**Interviewer:** What is the target, and where does the binder sit?

**Designer:** It is a carboxypeptidase-like protein from Sphingobacterium, possibly a single domain of it. A 63-residue helical minibinder lies against a helical stretch of the target and the neighboring strands and loops. All structures and binding effects here are computed predictions, not laboratory measurements.

**Interviewer:** The target sequence is: MIRYSIIAFFMAVVGMSHAQNIQGFVYDLVSSQPIQNVEIKNIRTKEVTNSDRNGAFKIEGQVNDYLAVQIFGYEADTIFYYDDAIRRIYLNKDESILTIDEVLVKRLTDNVLAKELEKARNAGKIVEIPRNQGGIKISPSRLFSRESKNARRSMDILYEEYQARKIDRRFTKHLIASLLPLNEADIALFRERFRPSVEFIENTTEEDLRAYIIESYTVFKNEKK

The starting binder, our first parent sequence, is: DEELYETMIRVLNGYISRAEQKVAAARAAGDKKLQREHEKDLQEILDMRAEVRRKLARARAAQ

The first candidate is Y15E/Q21K. What do the original residues touch?

**Designer:** Binder Tyr15 lies against target Leu29, Glu147 and Ala151 and hydrogen-bonds to Ser154 and the Asn150 backbone. Binder Gln21 grazes target Ile79, Tyr82 and Arg88. The candidate underperforms in silico and is dropped. The binder shifts, and its Glu15 rests on target Ala151 near Glu147, so lost packing and charge repulsion probably contribute.

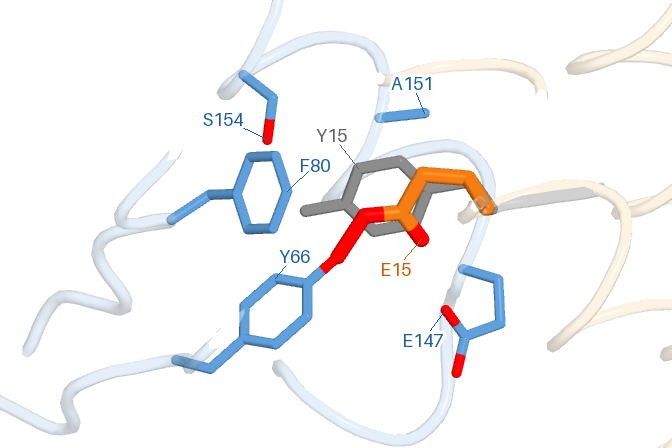
Y15E with target Glu147, Ala151 and Ser154; the old side chain is gray, the new one orange and target residues blue. Each close-up shows one of several predicted models, with close polar atoms joined by dashes; only those that persist from model to model count as bonds in the text.

**Interviewer:** What about S17A/M48L?

**Designer:** Binder Ser17 brushes target Arg88, and binder Met48 meets target Ser148, Ala151 and Arg152. Predicted binding is stronger, making this the parent sequence. The alanine has no steady partner and the leucine keeps only target Arg152, so the contacts don't explain the gain.

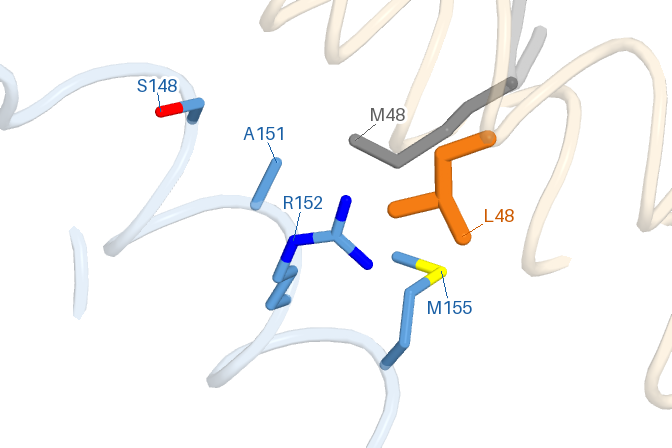
M48L with target Ser148, Ala151, Arg152 and Met155.

**Interviewer:** And R18W/K22F?

**Designer:** Binder Arg18 forms salt bridges with target Asp77 and Glu147 and hydrogen-bonds to the Tyr90 backbone. Binder Lys22 also pairs with target Glu147. By the model, this candidate is far less likely to bind. It cannot be placed reliably, plausibly because aromatic rings cannot replace those charge pairs.

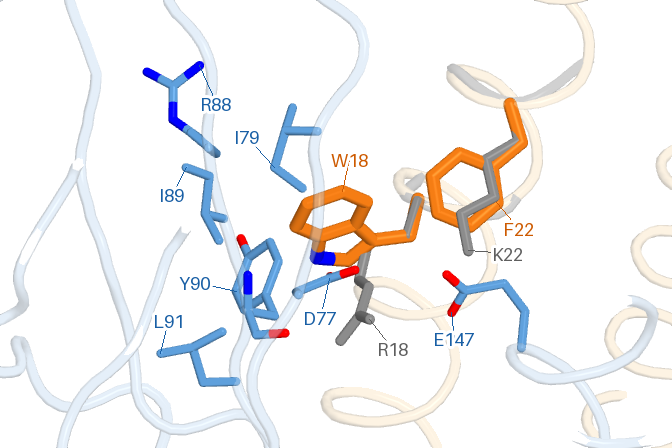
R18W/K22F overlaid on the earlier pose, with target Asp77, Tyr90 and Glu147.

**Interviewer:** How does E3D/L4H fare?

**Designer:** Binder Glu3 skims target Arg169, while binder Leu4 nestles against target Leu158, Tyr159 and Tyr162. The pair is predicted to be very harmful. The aspartate has no stable contact, and the histidine loses target Tyr159. A polar ring may suit this hydrophobic patch poorly.

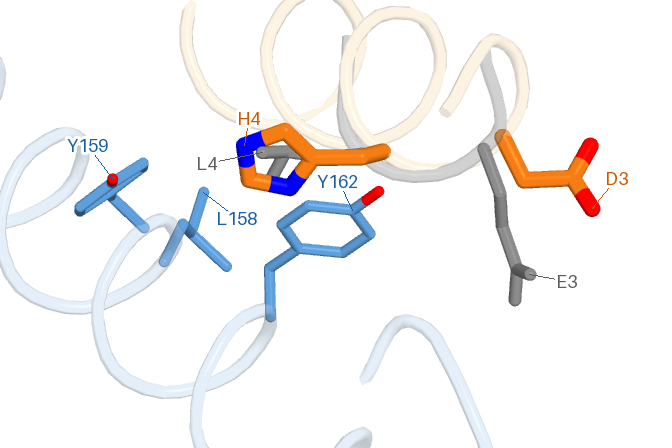
E3D/L4H with target Leu158, Tyr159 and Tyr162.

**Interviewer:** What happens with E37L/L48M?

**Designer:** Binder Glu37 has no steady target contact, and binder Leu48 leans on target Arg152. Predicted binding is weaker. The methionine regains target Ser148 and Ala151, while binder Leu37 stays unengaged. This hints that leucine is preferable at position 48, though no candidate so far changes it alone.

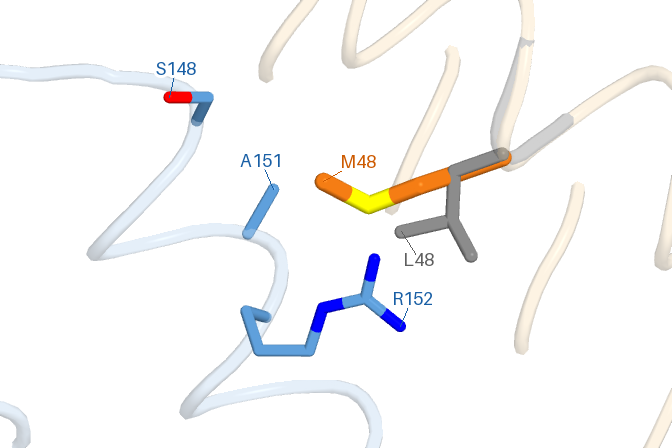
L48M with target Ser148, Ala151 and Arg152.

**Interviewer:** And L4A/D41I?

**Designer:** Binder Leu4 occupies the hydrophobic patch, and binder Asp41 hydrogen-bonds to the backbone of target Glu147 and Ser148 and to that serine's hydroxyl. The candidate underperforms in silico. In a shifted pose, the alanine reaches only target Tyr162 and the isoleucine only target Glu147. Reduced packing, lost hydrogen bonds or both could be responsible.

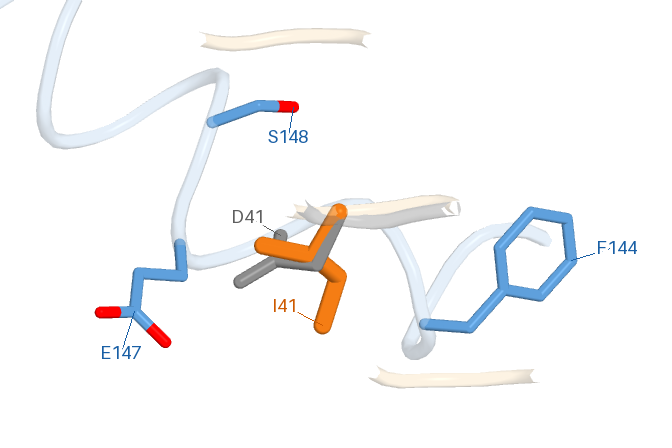
D41I with target Phe144, Glu147 and Ser148.

**Interviewer:** What about L12H/D41T?

**Designer:** Binder Leu12 rests on target Met155, and binder Asp41 makes the hydrogen bonds just described. Predicted binding is much weaker, with no dependable placement to inspect. Histidine may be too polar beside methionine, and threonine may not reproduce a carboxylate's hold on the backbone.

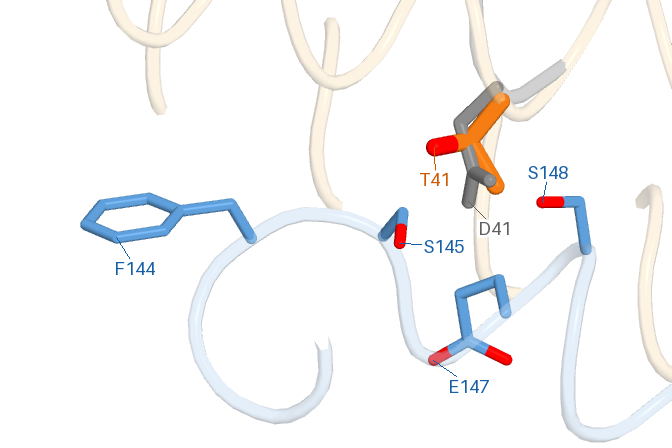
D41T overlaid on the earlier pose, with target Ser145, Glu147 and Ser148.

**Interviewer:** How does V11L/Q21N compare?

**Designer:** Binder Val11 touches target Leu29, Val30, Met155 and Leu158, while binder Gln21 just reaches target Tyr82 and Arg88. This candidate outperforms the parent sequence in silico and replaces it, keeping S17A/M48L. The leucine settles against target Ser154 and Met155. The asparagine meets target Ile79 and Phe80 and hydrogen-bonds to the latter's backbone, perhaps because a shorter amide fits that strand better. Binder Glu44 also gains a salt bridge with target Arg146. Either mutation could carry the benefit.

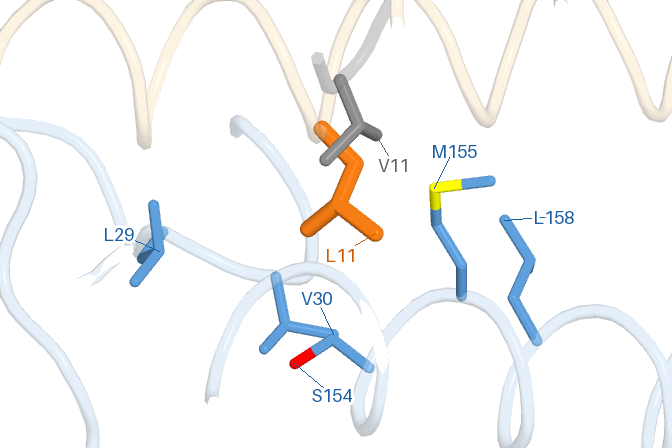
V11L with target Leu29, Val30, Ser154, Met155 and Leu158.

**Interviewer:** What does L11F/L48R do?

**Designer:** Binder Leu11 sits on target Ser154 and Met155, and binder Leu48 on target Arg152. The model finds binding much less likely. The phenylalanine contacts target Val30 and Met155, while the arginine only grazes that methionine. The ring may be too bulky, and target Arg152 may repel the added positive charge.

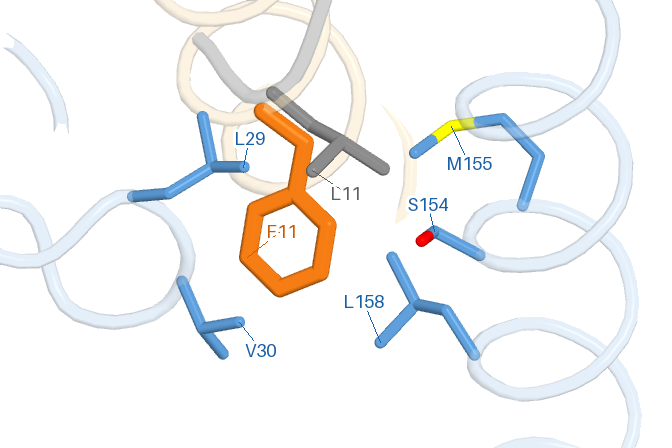
L11F with target Val30, Ser154 and Met155.

**Interviewer:** And Y15Q/A25V?

**Designer:** Binder Tyr15 packs broadly and hydrogen-bonds to target Asn150 and Ser154, and binder Ala25 lies against target Phe80. Together the mutations are predicted to be harmful. The glutamine retains target Leu29 and Ala151 without the hydrogen bonds, and the valine merely brushes target Tyr66, Thr78 and Phe80. Both sites appear to fit less closely.

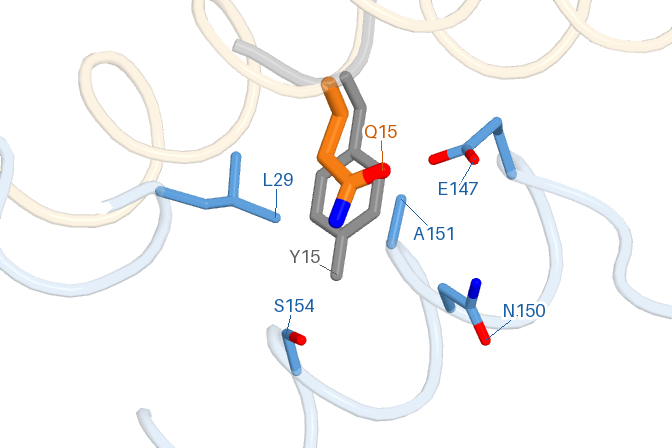
Y15Q with target Leu29, Asn150, Ala151 and Ser154.

**Interviewer:** How about R18T/E20D?

**Designer:** Binder Arg18 links target Leu29, Asp77, Tyr90 and Glu147, whereas binder Glu20 hardly reaches target Tyr82. The candidate underperforms badly in silico. The binder moves, its threonine touches only target Glu147, and its new aspartate has no lasting partner. Losing arginine's reach and charge is the likelier cause.

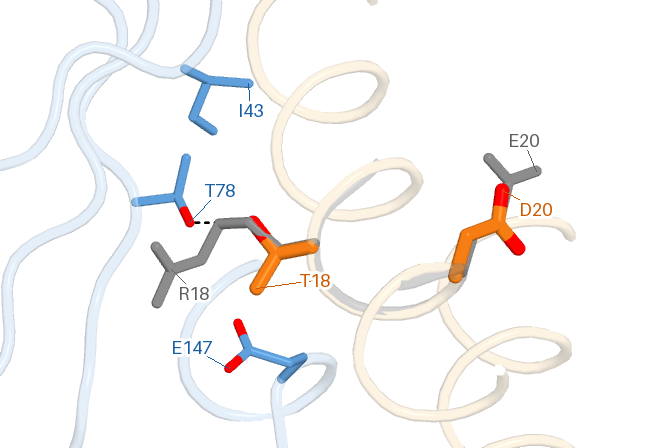
R18T/E20D with target Ile43, Thr78 and Glu147.

**Interviewer:** What comes of N21R/E44D?

**Designer:** Binder Asn21 holds target Ile79 and Phe80. Binder Glu44 pairs with target Arg146 and Arg152 and hydrogen-bonds to Ser148. Predicted binding is far weaker. The pose changes, leaving the new arginine without a steady contact and the aspartate scarcely touching target Ser148. Arginine may be too long for its place, or aspartate too short.

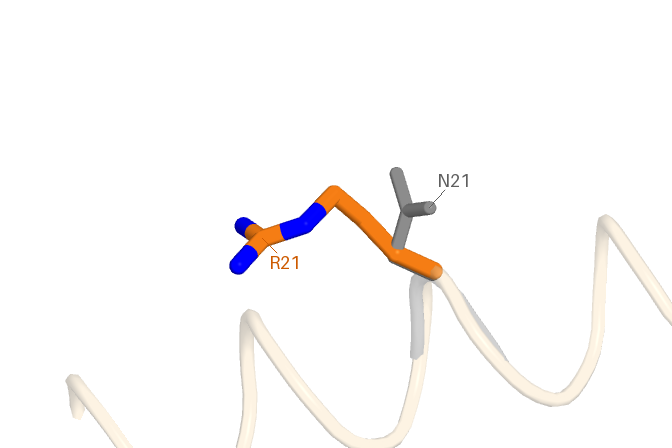
N21R, with no target residue close enough to be drawn.

**Interviewer:** And L11R/R18A?

**Designer:** Binder Leu11 contacts target Ser154 and Met155, and binder Arg18 bridges target Asp77 and Glu147. These mutations are predicted to be very harmful. The new arginine hydrogen-bonds to target Ser154, but the binder shifts and the alanine keeps only packing with target Glu147. A positive charge at position 11 apparently cannot replace those salt bridges.

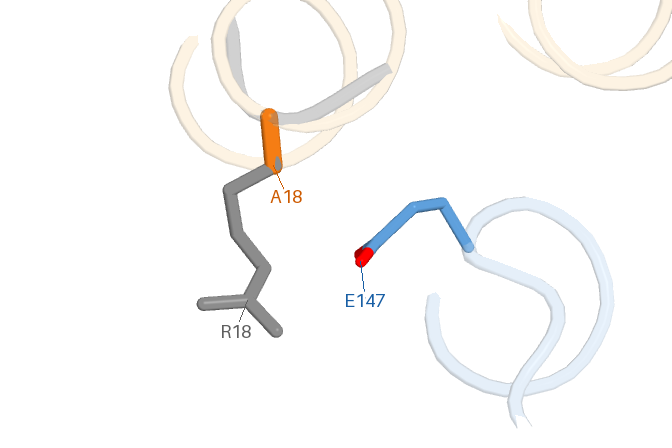
R18A with target Glu147.

**Interviewer:** What about R10K/E20R?

**Designer:** Binder Arg10 and Glu20 make glancing contact with target Ser32 and Tyr82, respectively. The candidate is far less likely to bind, by the model. Neither new residue touches the target consistently, and binder Arg18 stops packing against target Tyr90. The contacts don't account for so large a drop.

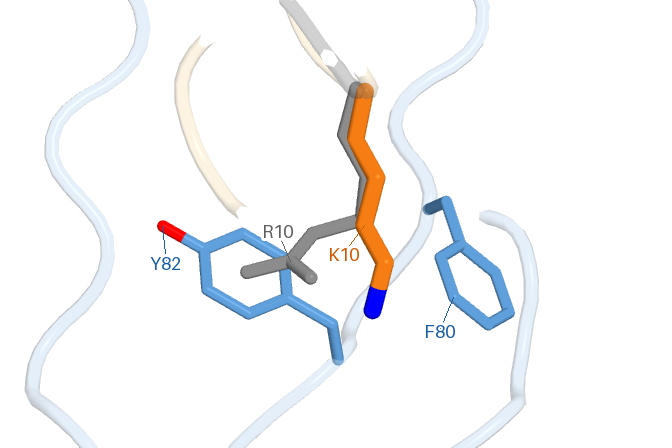
R10K with target Phe80 and Tyr82.

**Interviewer:** How does A28Q/E44D fare?

**Designer:** Binder Ala28 rests on target Phe80, and binder Glu44 pairs with target Arg146 and Arg152. The combination is predicted to be essentially harmless, and the parent sequence stays. The glutamine keeps target Phe80, while the aspartate loses the salt bridges. Unless the glutamine compensates, they seem dispensable, which points to N21R as the main problem in N21R/E44D.

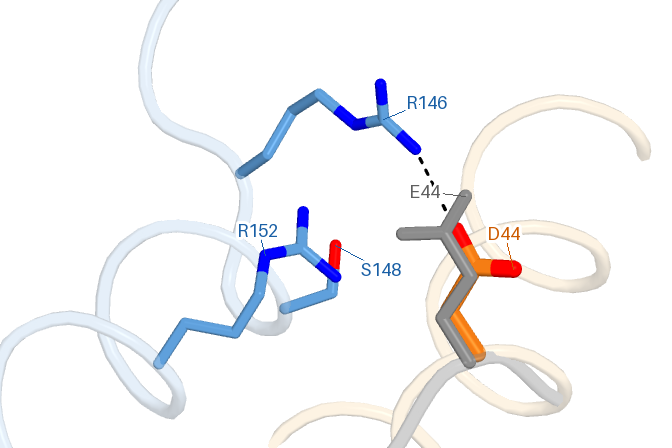
E44D with target Arg146, Ser148 and Arg152.

**Interviewer:** Which design comes out best overall?

**Designer:** The one carrying V11L/S17A/Q21N/M48L, whose predicted binding is far stronger than the starting binder's, with a confidently modelled interface. Its sequence is: DEELYETMIRLLNGYIARAENKVAAARAAGDKKLQREHEKDLQEILDLRAEVRRKLARARAAQ

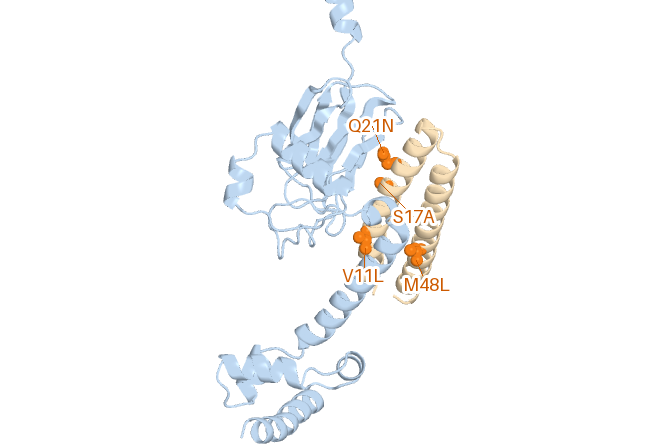
The final complex, with the target pale blue, the binder pale orange and side chains that differ from the start as orange spheres.

**Interviewer:** So what does this target want from a binder?

**Designer:** The mutations come in pairs, so single-position preferences are inferences. At the center, the predictions favor binder Tyr15, a ring that both packs and hydrogen-bonds; binder Arg18, long and positive enough to span target Asp77 and Glu147; and binder Asp41, a carboxylate holding the target backbone at Glu147 and Ser148. Binder Lys22 adds another positive partner for target Glu147.

Along the target helix, they favor leucines at binder positions 4, 11 and 48, and possibly 12. Beside target Phe80, they favor asparagine's short amide at binder position 21 and perhaps a small alanine at 25. Binder positions 28 and 44 look more tolerant.

They disfavor giving up Tyr15, Arg18 or Asp41, replacing those leucines with polar or charged residues, and putting an aromatic ring at 11 or arginine at 21. They also favor leaving binder Arg10 and Glu20 alone, although their light contacts don't reveal why.